A phenylalanine on one helix of the target, a deoxyguanosinetriphosphate triphosphohydrolase from Bacilli, sits at the heart of this binding site. Other aromatic side chains lie around it, with a proline-containing loop and an arginine-bearing helix nearby. The binder is a 122-residue nanobody. Nothing here is measured experimentally: the structures and binding effects are all computational predictions.

Target sequence: MAYKDEQLHEEKVFKDPVHRYVHVRDRVIWDLVGTKEFQRLRRIKQLGTSFLTFHGAEHSRLNHSLGVYEIVRRILINFEDRPKWNQEERLLCLCAALLHDLGHGPFSHSFEKVFKLDHEEFTRQIILGDTEVHQVLSKVSEGFPQKVADVINKTYHDNW

Starting nanobody: QVQLQESGGGSVQAGGSLTLSCAASGYTDNIEMMGWFRQAPGKENEGVAAILLDVGATTYADSVKGRFTISRDNAKDTVYLRMNSLKPEDTAIYYCASVDEDYLDLGSPDYWGQGTQVTVSS

Predicted complex (target, then binder):
Amino acid sequence: MAYKDEQLHEEKVFKDPVHRYVHVRDRVIWDLVGTKEFQRLRRIKQLGTSFLTFHGAEHSRLNHSLGVYEIVRRILINFEDRPKWNQEERLLCLCAALLHDLGHGPFSHSFEKVFKLDHEEFTRQIILGDTEVHQVLSKVSEGFPQKVADVINKTYHDNW
Amino acid sequence: QVQLQESGGGSVQAGGSLTLSCAASGYTDNIEMMGWFRQAPGKENEGVAAILLDVGATTYADSVKGRFTISRDNAKDTVYLRMNSLKPEDTAIYYCASVDEDYLDLGSPDYWGQGTQVTVSS
């Protein structure tokens, strides 16, 4: 069985206050969640209303990325019966959603003003560089990391 | 608190090379990004290079791309700026800076070194 077709023996479910449940069945997605580059997003808080709630610190970039992944996963379920969808195209959408925020760094006026930091460029470097994320994506198919990076640039290219 | 100490500055002829070092000390576990800035006489401070420490992603000012390389040590508390093909316009005080992880919506604390002089003569 090709790596891209592998499913988890048992679905993994994460509880999220906003999306209720995030569902992972694909081996590829589970392996990406476990990478050190994705896991670092736990330590980066998303800007917004976090100071307005006692549980605002629970709204990390990791939770955001899982949420966007789940939204896309739910949308793609509606297209599973269409004859042109294949597993690699499905994974491309899911991986792009999961990884779109990967290169987000700390919010710093000093660095952002001077360098014009491009979180998309950092995301590309992580996806295409010598990383655990790249290793996982490369197992899907030749050129898959580049395809994921290109989809993110086209679809998620701006501030959220 | 984070304290940053630059070293490696000096004088060099145009076309030459230098490597700057910046060592972080104090509460360094939360540093997410480090970078180099420079200020030439009579000019505004400009960014030179920056690196996301955990993942190694980098960015460079256009004026130094292909000539300068930022890197980090294995402990991720020291960064280096290797400067090749130096030009007189690279003459400046070079400052190291660091940014901690975002903790709240108030932005990330940043810290600055005292600077090290680089002089490139024709």
């Amino acid at each position: 069985m090709a790596y891209k077709d592998e499913q988890l023996h048992e679905e993994k479910v994460f509880k999220d206050p906003v999306h209720r449940y995030v569902h992972v069945r694909d081996r590829v997605i589970w392996d990406l969640v476990g990478t050190k580059e994705f896991q670092r997003l736990r330590r980066i808080k998303q800007l917004g209303t976090s100071f307005l709630t006692f549980h605002g610190a629970e709204h990390s970039r990791l939770n955001h990325s899982l949420g966007v992944y789940e939204i896309v996963r739910r949308i793609l379920i509606n297209f599973e019966d269409r004859p042109k969808w294949n597993q690699e195209e499905r994974l491309l959408c899911l991986c792009a959603a999961l990884l779109h925020d990967l290169g987000h760094g700390p919010f710093s006026h000093s660095f952002e003003k001077v360098f014009k930091l491009d979180h998309e460029e950092f995301t590309r470097q992580i996806i295409l560089g010598d990383t655990e994320v790249h290793q996982v994506l490369s197992k899907v198919s030749e050129g898959f990391p580049q395809k994921v990076a290109d989809v993110i640039n086209k679809t998620y290219h701006d501030n959220w | 608190q984070v304290q940053l100490q630059e070293s490696g500055g000096g004088s060099v002829q145009a076309g030459g090379s230098l490597t700057l070092s910046c060592a972080a000390s104090g509460y360094t576990d939360n540093i997410e990004m480090m970078g180099w800035f420079r200020q030439a006489p009579g000019k505004e401070n400009e960014g030179v290079a920056a690196i996301l420490l955990d993942v190694g992603a980098t960015t460079y000012a256009d004026s130094v791309k292909g000539r300068f390389t930022i890197s980090r040590d294995n402990a991720k508390d020291t960064v280096y700026l290797r400067m090749n093909s130096l030009k007189p316009e690279d003459t400046a005080i070079y400052y190291c800076a660091s940014v901690d992880e975002d903790y709240l919506d108030l932005g990330s604390p940043d810290y600055w070194g005292q600077g090290t002089q680089v002089t490139v003569s024709s």

Numbering runs sequentially along each chain, without an antibody scheme. Every substitution is in the nanobody, and each mutant is built on the best design so far.

## Mutant 1: trimming side chains

Problem: Is methionine 33 to glycine, with valine 55 to alanine, an upgrade for predicted binding?

Solution: No, it's a large predicted downgrade, with no reliable bound structure. In the starting design, CDR1's Met33 rests against the target's Phe111, Leu117 and Phe122, while CDR2's Val55 meets its Glu37 and Ile126. Both substitutions remove nonpolar bulk, probably leaving these surfaces poorly covered.

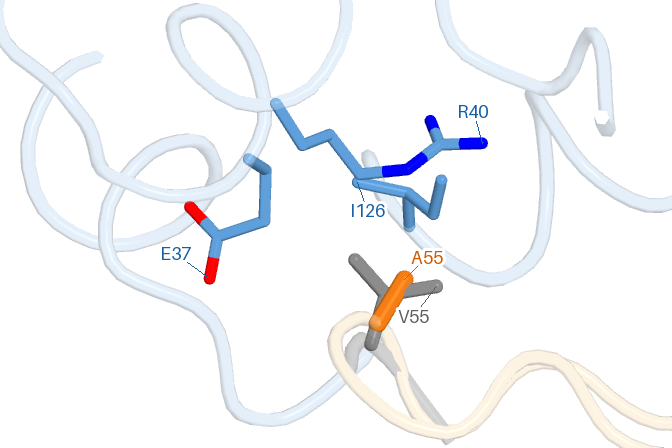
Valine 55 to alanine beside target Glu37, Arg40 and Ile126, with the old side chain gray, the new one orange and the target's residues blue. The close-ups each come from a single predicted structure, whose polar contacts are dashed; the description keeps to bonds found in a majority of the models.

## Mutant 2: across the CDRs

Problem: Is any binding benefit expected from methionine 34 to isoleucine, leucine 52 to glutamine and tyrosine 103 to lysine?

Solution: None; the set is a predicted liability. Positions 34 and 103 only graze the target, before and after. Gln52 still lies against the target's Phe122, but a polar amide may suit that ring less than leucine does. The binder's Ser108 also loses its hydrogen bonds to the target's Phe107 backbone.

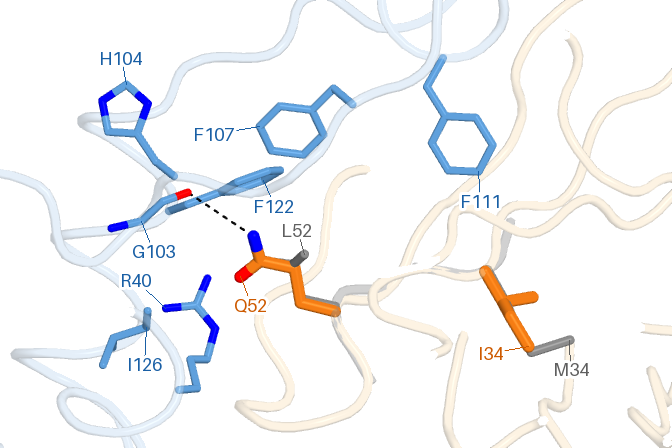
Leucine 52 to glutamine and methionine 34 to isoleucine, with target residues including Phe111 and Phe122.

## Mutant 3: a ring and longer acids

Problem: Which is predicted to bind more strongly, the best design so far or a mutant with alanine 50 to phenylalanine, aspartate 100 to glutamate and aspartate 110 to glutamate?

Solution: The existing design is predicted to bind more strongly. Ala50 nestles against the target's Phe111 and Phe115, whereas Phe50 meets its Leu117 instead, suggesting that the ring doesn't fit. The binder shifts, and its framework Phe37 leaves the target's Phe111 and Val114. Position 110 loses its hydrogen bond to the target's Ser110, while position 100 stays peripheral.

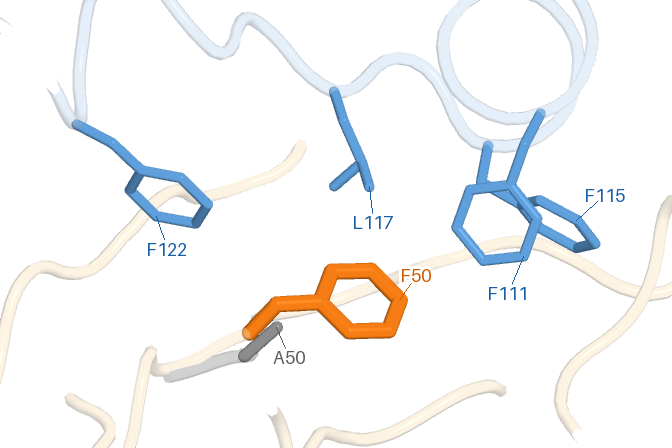
Alanine 50 to phenylalanine among target Phe111, Phe115, Leu117 and Phe122.

## Mutant 4: along CDR3

Problem: Which way does computed binding move with valine 99 to isoleucine, tyrosine 103 to histidine and glycine 107 to arginine?

Solution: Downward: predicted binding deteriorates, and no dependable pose emerges. Of the original residues, only Val99 is firmly engaged, against the target's Pro106, Ser108 and Phe111. Isoleucine might crowd that spot, though the other substitutions could equally disturb the loop.

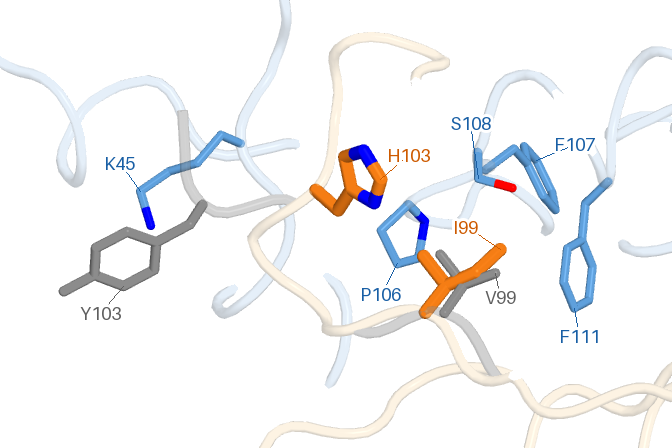
Valine 99 to isoleucine and tyrosine 103 to histidine near target Lys45, Pro106, Ser108 and Phe111.

## Mutant 5: charge and bulk

Problem: Do methionine 33 to lysine, glycine 35 to valine and threonine 58 to phenylalanine add up to an upgrade?

Solution: No, they are a steep predicted downgrade, and the binder cannot be placed with confidence. Lysine brings a charge to methionine's oily surroundings, and valine adds bulk where Gly35 skims the target's Phe111. Either could be costly. Thr58 bonds to the target's Gln125 through its backbone, which phenylalanine could in principle do too.

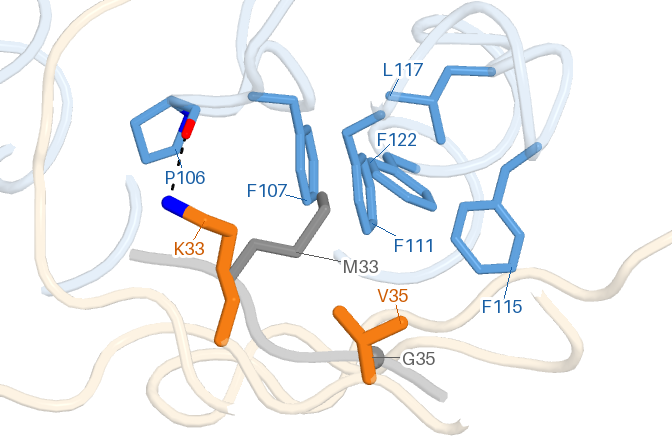
Methionine 33 to lysine and glycine 35 to valine near target Phe111, Phe115, Leu117 and Phe122.

## Mutant 6: positions 58 and 105

Problem: Does modelled binding benefit from threonine 58 to tyrosine and aspartate 105 to serine?

Solution: Yes, there is a predicted benefit, and this becomes the best design so far. Tyr58 keeps the backbone hydrogen bond to the target's Gln125 and adds packing against it. Ser105 gives up aspartate's contacts with the target's Gly48 and Phe51 and only brushes its Leu47. Removing a charge from that largely nonpolar patch may help, but the two effects can't be separated.

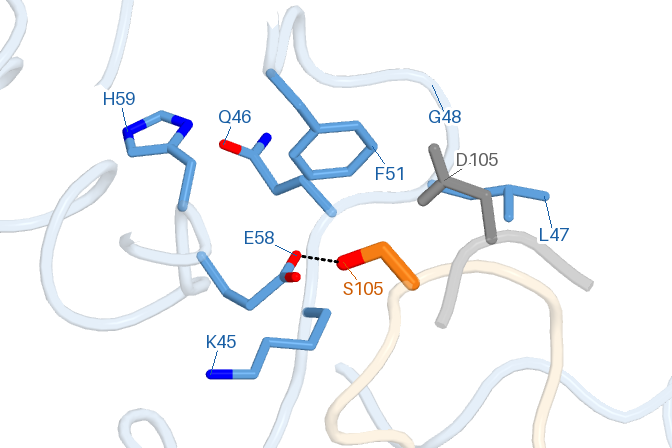
Aspartate 105 to serine near target Leu47, Gly48 and Phe51.

## Mutant 7: moving charges

Problem: How does a mutant with aspartate 54 to glutamine, leucine 106 to lysine and serine 108 to leucine rank against the best design so far?

Solution: The existing design is the stronger predicted binder. Asp54 forms a salt bridge with the target's Arg43, which neutral glutamine cannot replace. Positions 106 and 108 make little contact either way. The pose also shifts, taking the binder's Ala50 and Ala97 off the target's Phe111.

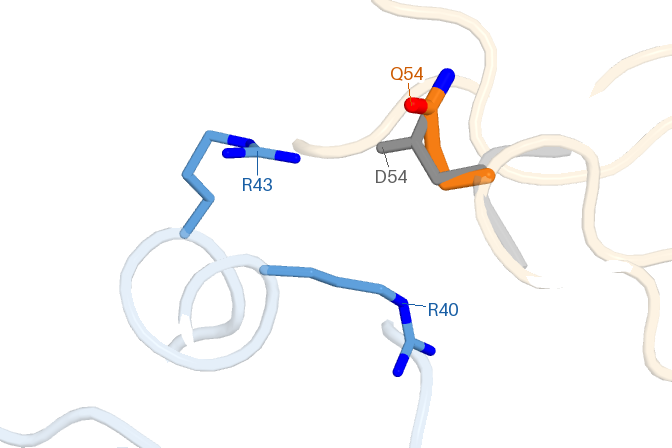
Aspartate 54 to glutamine beside target Arg40 and Arg43.

## Mutant 8: nonpolar replacements

Problem: In which direction do methionine 33 to isoleucine, tyrosine 58 to methionine and serine 105 to phenylalanine take predicted binding?

Solution: Sharply downward in the prediction, with no trustworthy pose. Isoleucine keeps position 33 nonpolar beside the target's Phe111 and Phe122. Methionine removes the ring lying against its Gln125, and phenylalanine may be too large where serine just reaches its Leu47. The culprit remains uncertain.

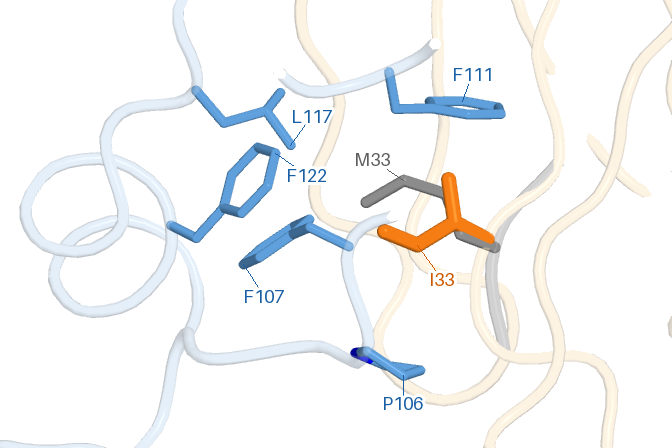
Methionine 33 to isoleucine near target Phe111, Leu117 and Phe122.

## Mutant 9: isoleucine and two acids

Problem: Is methionine 33 to isoleucine, with threonine 59 to aspartate and aspartate 110 to glutamate, an upgrade?

Solution: Yes, it's a predicted upgrade, and all three substitutions carry forward. Ile33 preserves the packing on the target's Phe111 and Phe122, so it is tolerable here despite mutant 8. Like threonine, Asp59 touches the target's Phe122, but it adds a hydrogen bond to the backbone of its Asp118. The longer Glu110 hydrogen-bonds to the target's Ser108 as well as its Ser110, and the binder's Trp112 now rests on that Ser110. The added polar contacts plausibly explain the gain.

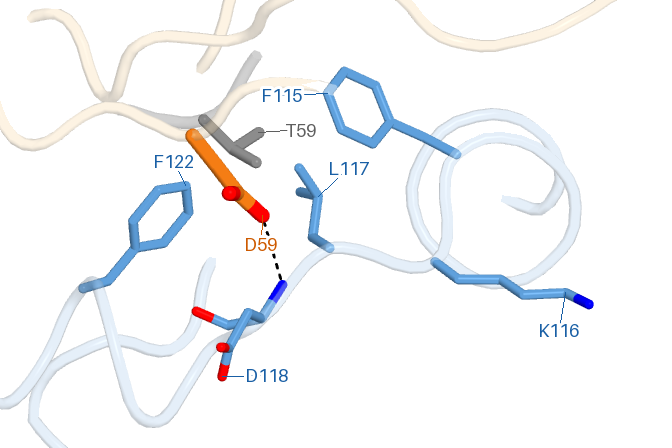
Threonine 59 to aspartate near target Phe115, Asp118 and Phe122.

## Mutant 10: positions 55, 58 and 99

Problem: Is anything gained from valine 55 to serine, tyrosine 58 to threonine and valine 99 to tyrosine?

Solution: No, this is a severe predicted liability, yielding no convincing complex. Serine takes away valine's nonpolar contact with the target's Ile126, and threonine removes the ring beside its Gln125. Tyr99 must fit where a compact valine meets the target's Pro106, Ser108 and Phe111, and probably lacks room.

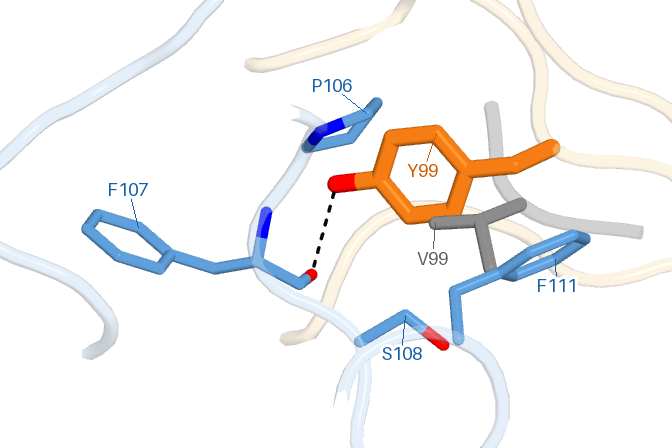
Valine 99 to tyrosine against target Pro106, Phe107, Ser108 and Phe111.

## Mutant 11: aromatics in CDR3

Problem: Which has the stronger predicted binding, the best design so far or a mutant with valine 99 to tyrosine and serine 108 to phenylalanine?

Solution: The existing design, by a wide predicted margin. Again no reliable pose appears. The binder's Ser108 only skirts the target's Pro106 and Phe107, so a ring there could crowd the same loop as Tyr99. Every enlargement of Val99 has now come in a losing mutant, suggesting a tight fit, though none is tested alone.

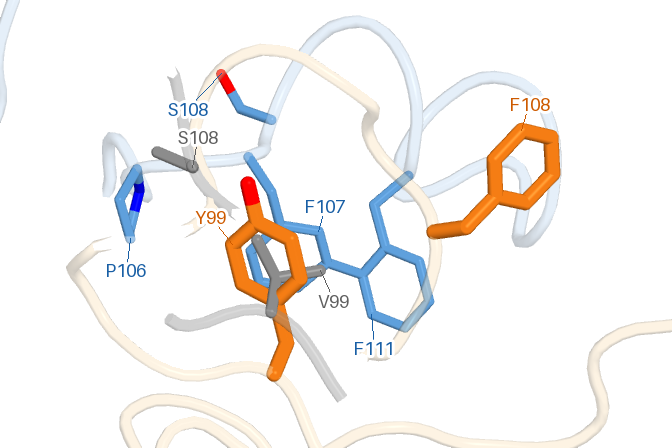
Valine 99 to tyrosine and serine 108 to phenylalanine near target Pro106, Phe107, Ser108 and Phe111.

## Mutant 12: positions 53, 58 and 101

Problem: Where does computed binding go with leucine 53 to threonine, tyrosine 58 to threonine and glutamate 101 to tyrosine?

Solution: Far downward, according to the prediction. Tyr101 trades glutamate's salt bridge with the target's Arg43 for a hydrogen bond, while still packing against it. The binder's Glu32 loses its own salt bridge to that arginine. Thr58 keeps only the backbone bond to the target's Gln125, and position 53 has no stable contact before or after.

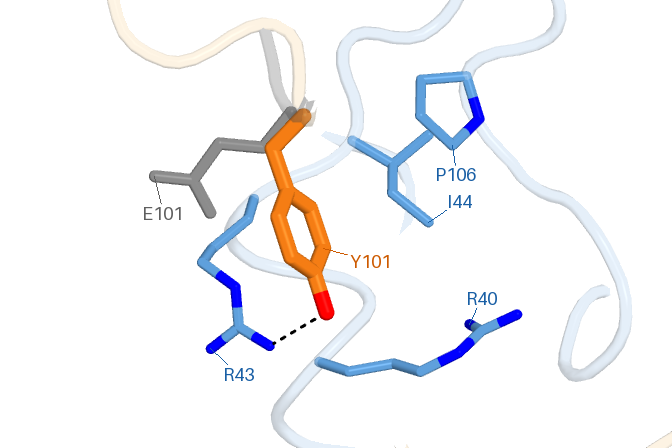
Glutamate 101 to tyrosine near target Arg40, Arg43, Ile44 and Pro106.

## Mutant 13: positions 58, 101 and 107

Problem: Are tyrosine 58 to threonine, glutamate 101 to tyrosine and glycine 107 to glutamate an upgrade together?

Solution: Yes, a large predicted upgrade, giving a new best design so far. The same salt bridges disappear and Thr58 keeps its backbone bond, but Tyr101 now lies across the target's Arg40, Arg43 and Ile44, hydrogen-bonding to Arg43. An aromatic ring suits arginine's flat head and nonpolar stalk. The binder's Asp102 gains hydrogen bonds to the backbone of the target's Arg43 and Lys45.

This mutant differs from mutant 12 only in keeping Leu53 and adding Glu107. Neither touches the target steadily, so direct contacts don't explain why they matter. An effect on loop shape is possible.

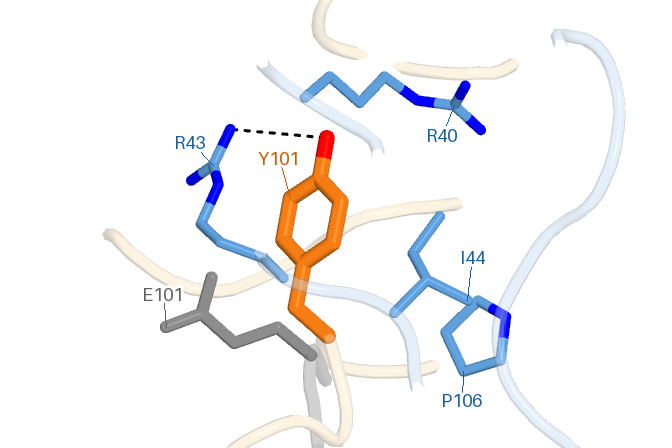
Glutamate 101 to tyrosine alongside target Arg40, Arg43, Ile44 and Pro106.

## Mutant 14: more hydrophobic bulk

Problem: Is there a benefit from alanine 50 to isoleucine, aspartate 100 to leucine and tyrosine 101 to tryptophan?

Solution: None; predicted binding suffers badly. Ile50 keeps alanine's contacts and reaches the target's Phe122, but the binder's Ile33 loses that ring, as though nudged aside. Trp101 retains packing on the target's Arg43 alone, without tyrosine's hydrogen bond. Position 100 still only grazes the target's Pro106.

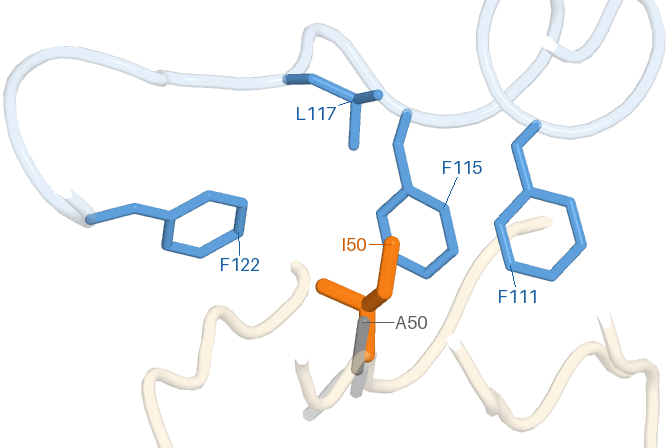
Alanine 50 to isoleucine among target Phe111, Phe115, Leu117 and Phe122.

## Mutant 15: positions 35, 100 and 102

Problem: How do glycine 35 to leucine, aspartate 100 to methionine and aspartate 102 to glutamate compare with the best design so far?

Solution: The existing design is predicted to bind much more strongly. Leu35 reaches the target's Phe115, but the pose shifts and the binder's Ile33 leaves the target's Phe111 and Phe122, which suggests crowding. Glu102 keeps the backbone bond to the target's Arg43 but loses aspartate's hold on its Lys45 and Pro106. Met100 stays marginal.

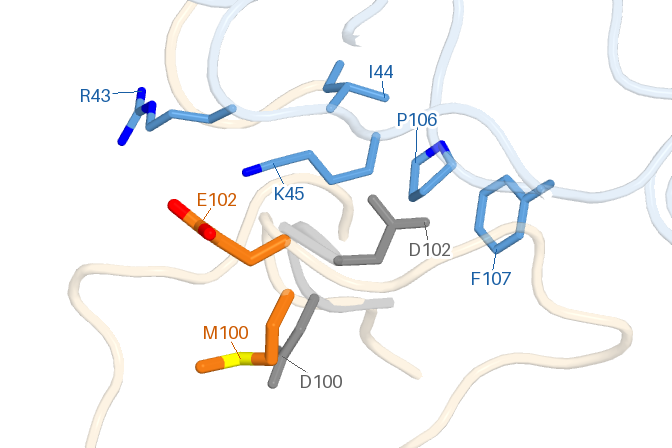
Aspartate 102 to glutamate and aspartate 100 to methionine near target Arg43, Lys45 and Pro106.

## What the target wants

The best design overall is mutant 13, with a confidently modelled interface and far better predicted binding than the start. It carries Ile33, Asp59, Tyr101, Ser105, Glu107 and Glu110, and position 58 is back to threonine.

Final nanobody: QVQLQESGGGSVQAGGSLTLSCAASGYTDNIEIMGWFRQAPGKENEGVAAILLDVGATDYADSVKGRFTISRDNAKDTVYLRMNSLKPEDTAIYYCASVDYDYLSLESPEYWGQGTQVTVSS

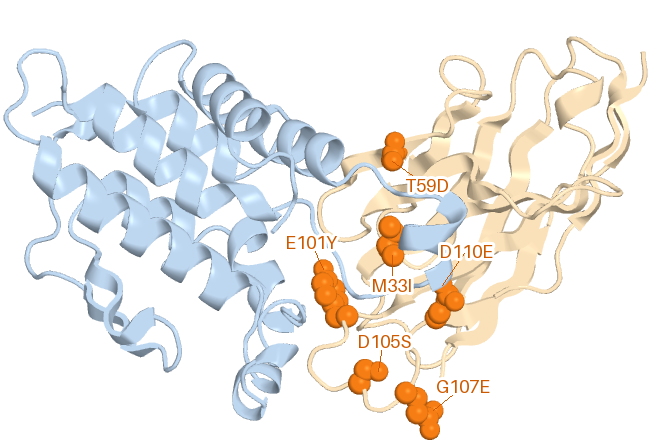
The final complex, with the target pale blue, the binder pale orange and side chains that differ from the start as orange spheres.

Because substitutions come in groups, preferences at single positions are inferences. Over the target's Phe111, Phe115 and Phe122, the predictions favor a close-fitting nonpolar surface: the binder's Ile33, Phe37, Leu52 and Val99, with small residues at 35 and 50. Val55 extends that surface to the target's Ile126.

Around the target's arginines, they favor acidic binder residues at 32 and 54, the ring and hydroxyl of Tyr101, and the short Asp102. At the edges, they favor Asp59 and Glu110 as hydrogen-bond acceptors and a small, neutral residue at 105, while position 58 bonds through its backbone. Leu53 and Glu107 are worth keeping despite their lack of steady contact.

The predictions argue against extra bulk at binder positions 35, 50 and 99, glycine or lysine at 33, trimming Val55, and removing the charge at 54.